Student: The target is a carrier domain-containing protein from Streptosporangiaceae, possibly just one domain of it: MVRERLAAMVASASDGAVTAEEAMAAAVPLSALGITSLAQMRLIDAVENEFEVEIDLAGDGFELLDDLDVLERYIKAHRSDS

The starting binder is an antibody Fv: VH: QVQLKQSDAELVKPGASVKISCKASGYTFTNRNIHWVKQKPEQGLDWIGYIAPKNGNTKYNEKFKDKVTLTADKSSSTASMHLNSLTSEDSAVYFCKRISGAQEYWGQGTTLTVSS VL: DILMTQSHKFMSTSVGDRVSITCKASQDIYVSLAWYQQKPGRSPKVLIYSGSLRATGVPDRFTGSGSGTDFTLTISNVQSEDLTDYFCQQKYSETRTFGVGTKLELK

In silico complex, binder last:
Amino acid sequence: MVRERLAAMVASASDGAVTAEEAMAAAVPLSALGITSLAQMRLIDAVENEFEVEIDLAGDGFELLDDLDVLERYIKAHRSDS
Amino acid sequence: QVQLKQSDAELVKPGASVKISCKASGYTFTNRNIHWVKQKPEQGLDWIGYIAPKNGNTKYNEKFKDKVTLTADKSSSTASMHLNSLTSEDSAVYFCKRISGAQEYWGQGTTLTVSS
Amino acid sequence: DILMTQSHKFMSTSVGDRVSITCKASQDIYVSLAWYQQKPGRSPKVLIYSGSLRATGVPDRFTGSGSGTDFTLTISNVQSEDLTDYFCQQKYSETRTFGVGTKLELK
Repeated sequence: MVRERLAAMVASASDGAVTAEEAMAAAVPLSALGITSLAQMRLIDAVENEFEVEIDLAGDGFELLDDLDVLERYIKAHRSDS
Repeated sequence: QVQLKQSDAELVKPGASVKISCKASGYTFTNRNIHWVKQKPEQGLDWIGYIAPKNGNTKYNEKFKDKVTLTADKSSSTASMHLNSLTSEDSAVYFCKRISGAQEYWGQGTTLTVSS
Repeated sequence: DILMTQSHKFMSTSVGDRVSITCKASQDIYVSLAWYQQKPGRSPKVLIYSGSLRATGVPDRFTGSGSGTDFTLTISNVQSEDLTDYFCQQKYSETRTFGVGTKLELK
């Protein structure tokens, strides 16, 4: 499932600082859980490679990286094979 | 290192067609869109559109939809812009670019001169 | 289409000064604006994205501010390499549009 894959990517991008379970259960922005700017850049790269979507923060907004529901909806709307 | 290398400058006559190419390296070509931008001398920039190399899906600025056709060749990692029915208004520098997060990677530009 | 207006095509300054370049959108674009620098014969370079966030490797003397319709790029302590062209781009609508640019020149 896309959401579970995103949670795993958060865990990998943060070197385990935020676990996949914490990301799945988050009721606050992921940045509030301690995701660094470097981890966010790693997350962007992972998402773009895995789902073949373009992320443009100037247009899409930084909030895209803070909420897995928002990110999942973005991916489903922009995947070339949807 | 991400790099976009564009084809050489073109001098063409009005009414002709031209292809400007953009060869990508340093990343998986199918993972990112290629955007195209027009810059006329001493004037602003116009966004032309993009192509998604994975499936060939395109989005065009309405201003260019009858002038421009965007294509991508996965086997050569090359995006191309085809301009038809050239006029002096098409004389410009054309850029390809790729966007990832806050990063933008631009080709070096291709100068097109349409002269009778 | 969203019209992006840079009211000054040319601005004169001196090395060490502070200068502000403005960009106005014809409608609310929230913060969906980027600022670019372009040197002669070169491709554009992103300086500021999302209205105020500095791109990687961009010196602290470049500051973006504003939201909605009115945006400002401020260059503090102008350096000689800063005497070039600057333009904004809105990324709010799918049809992205640019300002016509402002050339920063030596006074």

Where do they meet?

Tutor: At an acidic site spanning helices, loops and a short strand. With each chain numbered sequentially, heavy Arg32 forms salt bridges with target Asp45 and Glu48, and light Lys91 and Arg96 with target Asp56. Heavy Gly101 pairs its backbone with target Ile55 and Leu57. Every structure and outcome here is a computed view of the interface, not a laboratory measurement.

Student: How does the mutant with heavy N31D, N55S and S100G fare against the start?

Tutor: It is predicted to fare worse. The original residues hydrogen-bond to target Asn49, the Ser80 backbone and Glu48, respectively, while the mutant cannot be placed reliably. Glycine has no hydroxyl to offer, and aspartate may be unwelcome on an acidic surface.

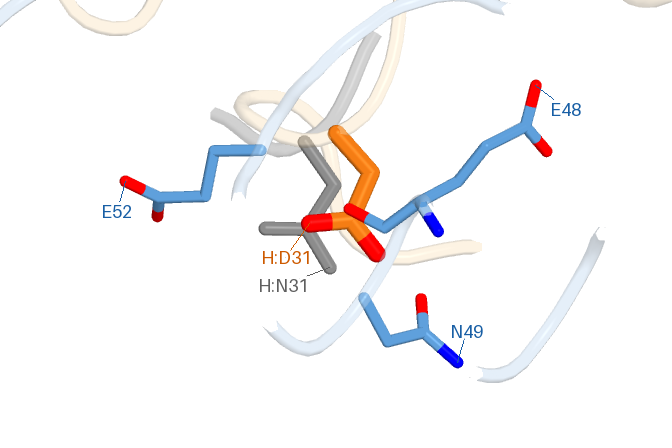
Heavy N31D is overlaid on the starting pose, with the old side chain gray, the new one orange, and target Glu48, Asn49 and Glu52 blue. These views use one predicted model apiece and draw its polar contacts as dashes; a bond that most other predictions lack is treated as absent in the text.

Student: Would light S32M with Y49I improve, impair or maintain binding?

Tutor: Likely impair it, by prediction. Light Tyr49 rests against target Leu57 and Ala58, and light Ser32 grazes Ala58 and Gly59. The new pose is uncertain, but losing the ring or crowding this stretch could be responsible.

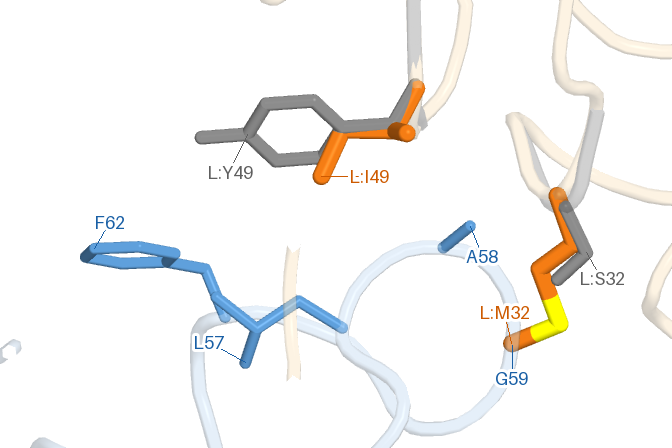
Light Y49I and S32M are overlaid near target Leu57, Ala58, Gly59 and Phe62.

Student: Does heavy S100N with light K91M and R96K favour binding or disfavour it?

Tutor: It strongly disfavours predicted binding, and no clear pose emerges. Methionine cannot keep light Lys91's salt bridge to target Asp56. The other changes may disturb the second bridge to Asp56 and the hydrogen bond to target Glu48.

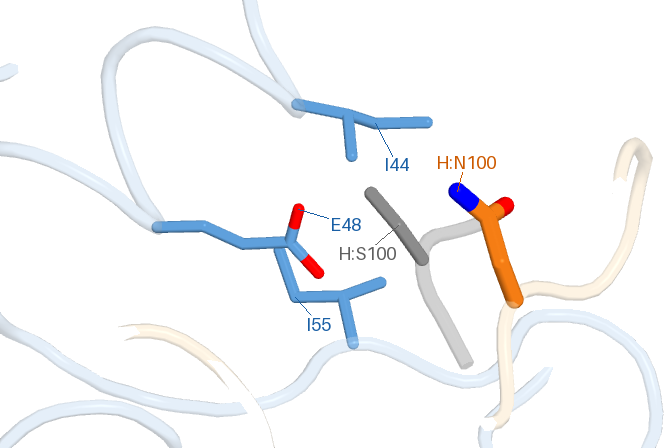
Heavy S100N is overlaid near target Ile44, Glu48 and Ile55.

Student: How does heavy N33G with light S32G and K91V fare?

Tutor: Far worse in the prediction, with no dependable placement. Glycine removes the heavy Asn33 side chain that lies against target Glu54, and valine removes a positive partner for target Asp56. That charge is again a suspect, though never changed alone.

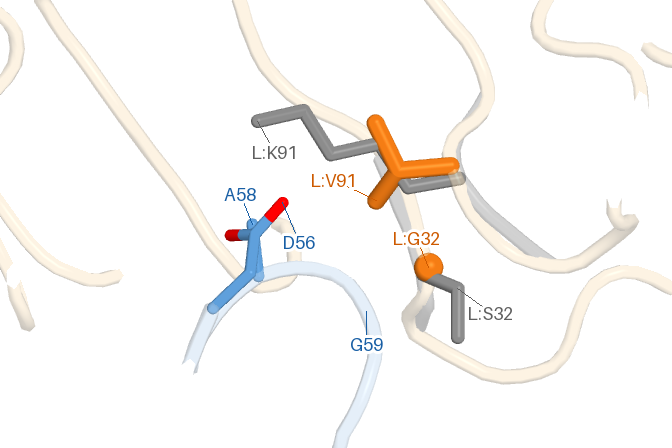
Light K91V and S32G are overlaid near target Asp56, Ala58 and Gly59.

Student: What is your estimate for heavy N33W, N55S and A102I?

Tutor: Predicted binding improves, and this becomes the baseline. Where asparagine meets only target Glu54, heavy Trp33 spreads across Glu52, Val53, Glu54 and Ser80. Heavy Ile102 reaches target Leu57 and Phe62, whereas alanine just brushes Leu57. Heavy Ser55 hydrogen-bonds to target Glu52 in place of asparagine's bond to Ser80. The larger hydrophobic side chains plausibly bury more surface, but the credit belongs to the set.

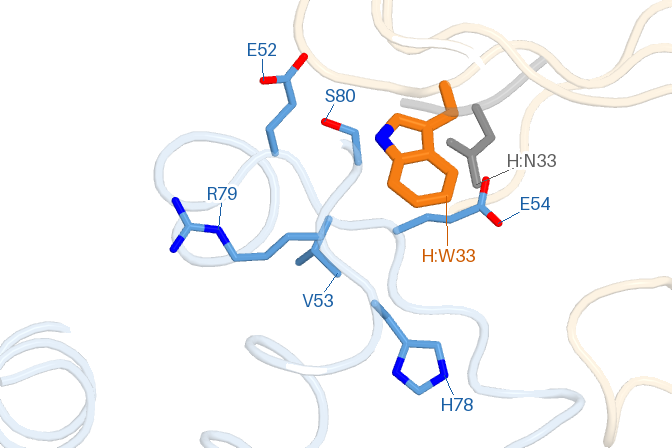
Heavy N33W is shown with target Glu52 to Glu54 and His78 to Ser80.

Student: Is binding favoured by heavy I99M with light Y49H and R96V?

Tutor: It is predicted to be strongly disfavoured. In the baseline, heavy Ile99 sits against target Glu54 and Asp56, light Tyr49 against Ala58, and light Arg96 just reaches Asp56. Without a trustworthy new pose, altered packing and lost positive charge are only possible causes.

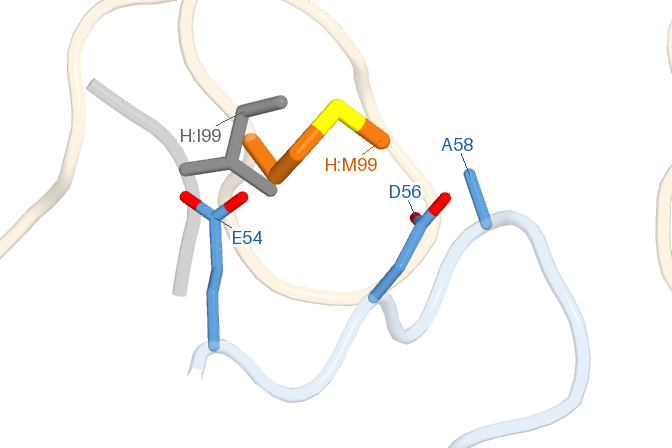
Heavy I99M is shown with target Glu54, Asp56 and Ala58.

Student: How does heavy Y50F with light E94L compare?

Tutor: It is predicted to fare about equally, so neither change is kept. Heavy Phe50 meets target Ser80 more fully than tyrosine does, and light Leu94 finds target His78 where glutamate has no steady partner. Extra contacts need not mean a better design.

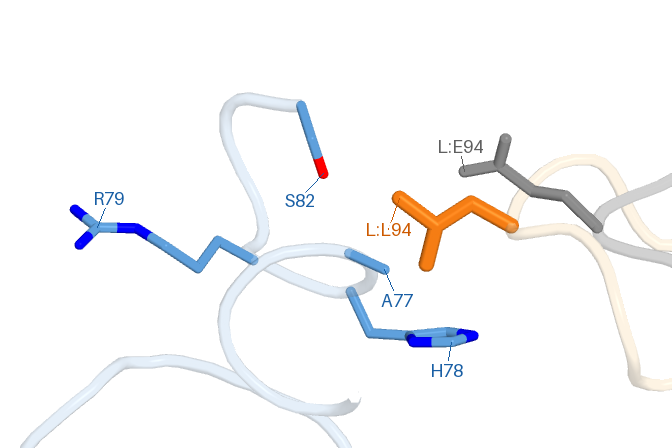
Light E94L is shown with target Ala77, His78, Arg79 and Ser82.

Student: What would heavy W33Y with light R96K do to binding?

Tutor: The prediction is that they impair it. Heavy Tyr33 keeps target Glu54 and hydrogen-bonds to the His78 backbone, but gives up tryptophan's packing with Glu52, Val53 and Ser80. Light Lys96 loses arginine's faint contact with target Asp56. The broader ring may suit this patch better, although either change could matter.

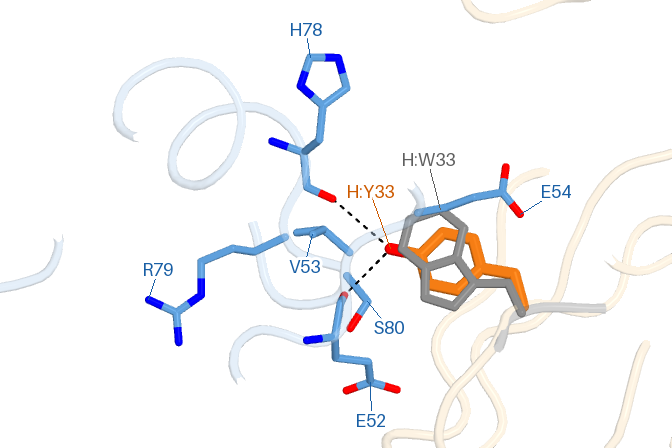
Heavy W33Y is shown with target Glu52 to Glu54 and His78 to Ser80.

Student: Do heavy K54H and G101I favour binding or disfavour it?

Tutor: They greatly disfavour modelled binding, leaving the pose unresolved. In the baseline, heavy Lys54 bonds to the backbone of target Asn49, and heavy Gly101 to those of Ile55 and Leu57. Such close backbone pairing may leave no room for a branched side chain.

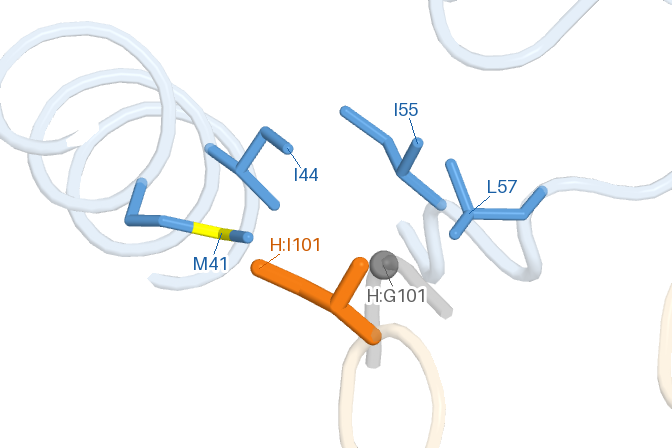
Heavy G101I is shown with target Met41, Ile44, Ile55 and Leu57.

Student: How does the heavy R32W and I99M mutant fare?

Tutor: Far worse, as computed, and without a settled pose. Tryptophan cannot replace heavy Arg32's salt bridges to target Asp45 and Glu48, and methionine may fit less well than isoleucine against target Glu54 and Asp56.

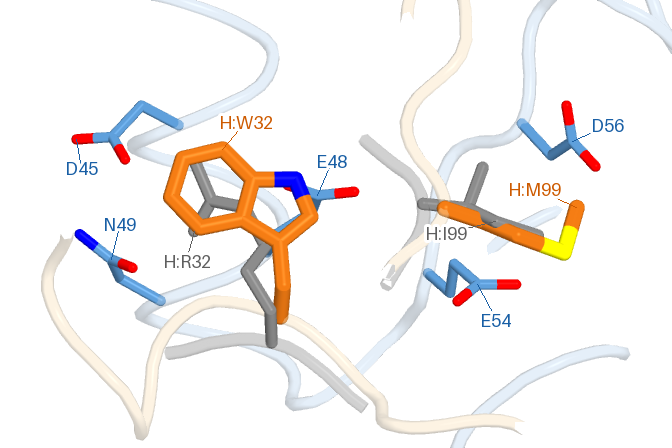
Heavy R32W and I99M are overlaid near target Asp45, Glu48, Glu54 and Asp56.

Student: Would light Y30S with E94L improve, impair or maintain binding?

Tutor: They are expected to improve it, and both join the baseline. Neither position has a steady target contact before or after, although heavy Lys54 gains packing with target Glu52. The contacts do not really explain this result. Removing a negative charge could help, but E94L with heavy Y50F brings no clear gain.

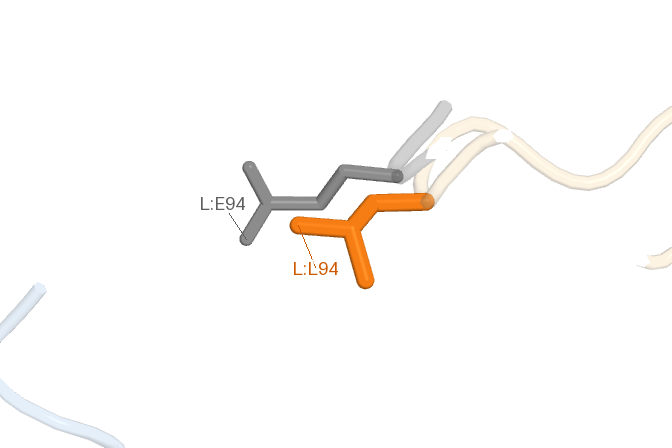
Light E94L is shown with no target residue near enough to draw.

Student: Do heavy A52E and I99P favour binding?

Tutor: They are predicted to disfavour it heavily, and the mutant's placement is unclear. Heavy Ala52 lies against target Glu52, so glutamate there probably brings like charges together. Proline may distort the loop where heavy Ile99 meets target Glu54 and Asp56.

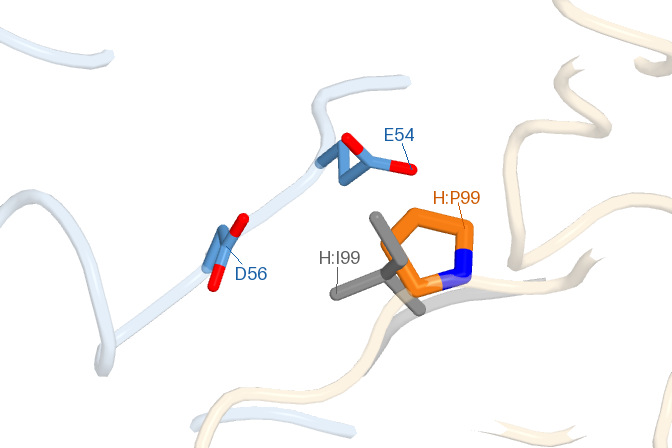
Heavy I99P is overlaid near target Glu54 and Asp56.

Student: How does heavy S55G with light Y49K and S50P fare?

Tutor: Far worse by prediction, with no convincing pose. Heavy Ser55 normally bonds to target Glu52, while light Tyr49 leans on target Ala58 and light Ser50 bonds to its backbone. Proline lacks both a hydroxyl and an amide hydrogen, so it may break that grip, though all three changes remove contacting groups.

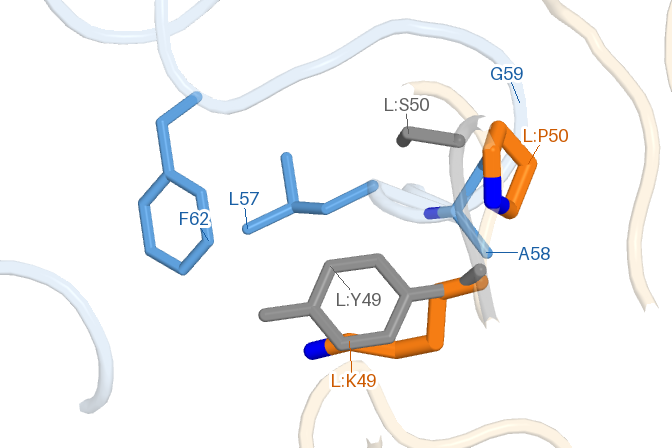
Light S50P and Y49K are overlaid near target Leu57, Ala58, Gly59 and Phe62.

Student: What is your estimate for heavy A52G with N57D?

Tutor: Predicted binding is severely impaired. Heavy Gly52 retains little of alanine's contact with target Glu52. Heavy Asp57 keeps asparagine's hydrogen bond and packing with target Ser80, but adds a charge that nearby Asp81 may repel. Other contacts shift both ways, with heavy Ile102 losing target Phe62, so the size of the drop is only partly explained.

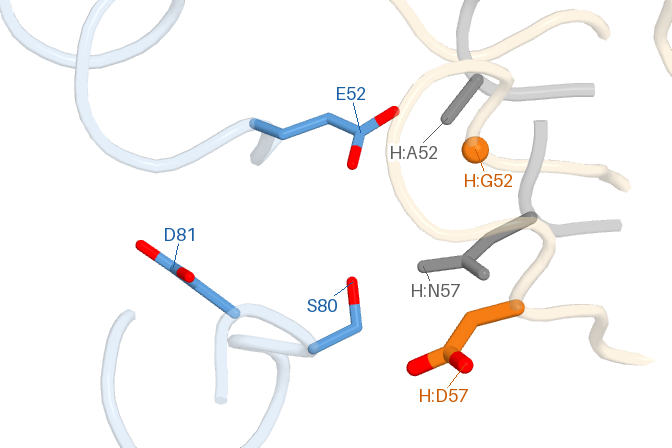
Heavy N57D and A52G are shown with target Glu52, Ser80 and Asp81.

Student: Do heavy N31T, Y50F and S100Y favour binding or disfavour it?

Tutor: They favour predicted binding, and all enter the baseline. Heavy Tyr100 trades serine's bond to target Glu48 for packing against Met41 and Asp45, plus a hydrogen bond to Asp45. Heavy Phe50 closes onto target Ser80, while heavy Thr31 leaves target Asn49 and only skims Glu48. Tyrosine's reach may suit this helix, but its effect is not isolated, and light Ser32 and Ser50 also gain hydrogen bonds.

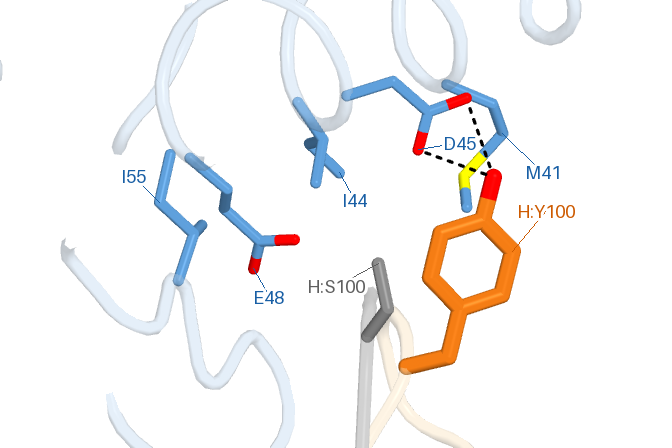
Heavy S100Y is shown with target Met41, Ile44, Asp45, Glu48 and Ile55.

Student: How does heavy N57I with light A34Y and S50D fare?

Tutor: It is predicted to fare far worse, and its pose is doubtful. Light Ser50 bonds to the target backbone at Leu57, Ala58, Gly59 and Gly61, and charged aspartate cannot donate hydrogen bonds as a hydroxyl does. Tyrosine may crowd target Ala58, which light Ala34 just brushes, and isoleucine cannot copy heavy Asn57's bond to target Ser80.

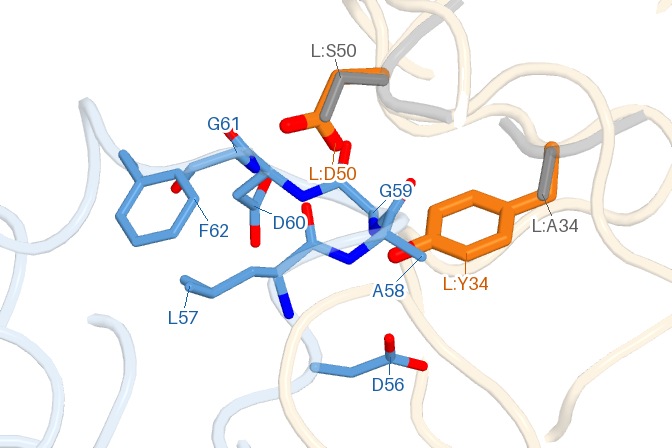
Light S50D and A34Y are overlaid near target Asp56 through Phe62.

Student: Which design is best overall?

Tutor: The one carrying heavy N31T, N33W, Y50F, N55S, S100Y and A102I with light Y30S and E94L, which is predicted to be far better than the start: VH: QVQLKQSDAELVKPGASVKISCKASGYTFTTRWIHWVKQKPEQGLDWIGFIAPKSGNTKYNEKFKDKVTLTADKSSSTASMHLNSLTSEDSAVYFCKRIYGIQEYWGQGTTLTVSS VL: DILMTQSHKFMSTSVGDRVSITCKASQDISVSLAWYQQKPGRSPKVLIYSGSLRATGVPDRFTGSGSGTDFTLTISNVQSEDLTDYFCQQKYSLTRTFGVGTKLELK

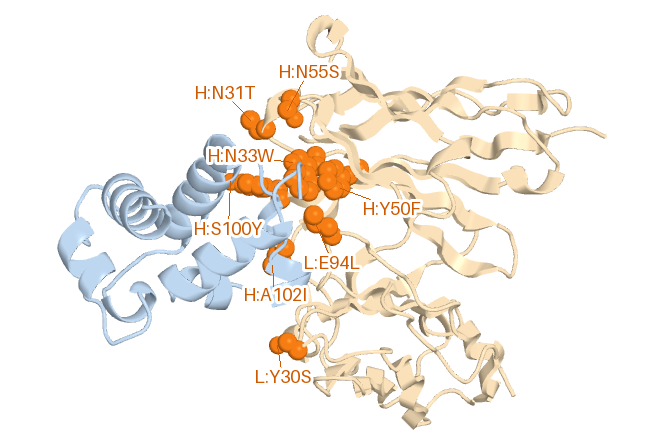
The final complex shows the target in pale blue, the binder in pale orange and the changed side chains as orange spheres.

Student: What does this target want from a binder?

Tutor: The predictions favour positive partners for its acids: heavy Arg32 for target Asp45 and Glu48, light Lys91 for Asp56, and light Arg96 for Glu54 and Asp56. Around these, they favour aromatic rings in heavy Trp33, Phe50 and Tyr100, and aliphatic packing from heavy Ala52, Ile99 and Ile102. Along the target's exposed backbone, they prefer small residues, heavy Gly101 and light Ser50, with light Tyr49 alongside. Neutral polar heavy Ser55 and Asn57 supply hydrogen bonds to target Glu52 and Ser80.

They argue against adding acids at the interface, removing salt bridges, and putting bulk or proline where backbones meet. Since every mutant combines changes, each single-position preference remains an inference.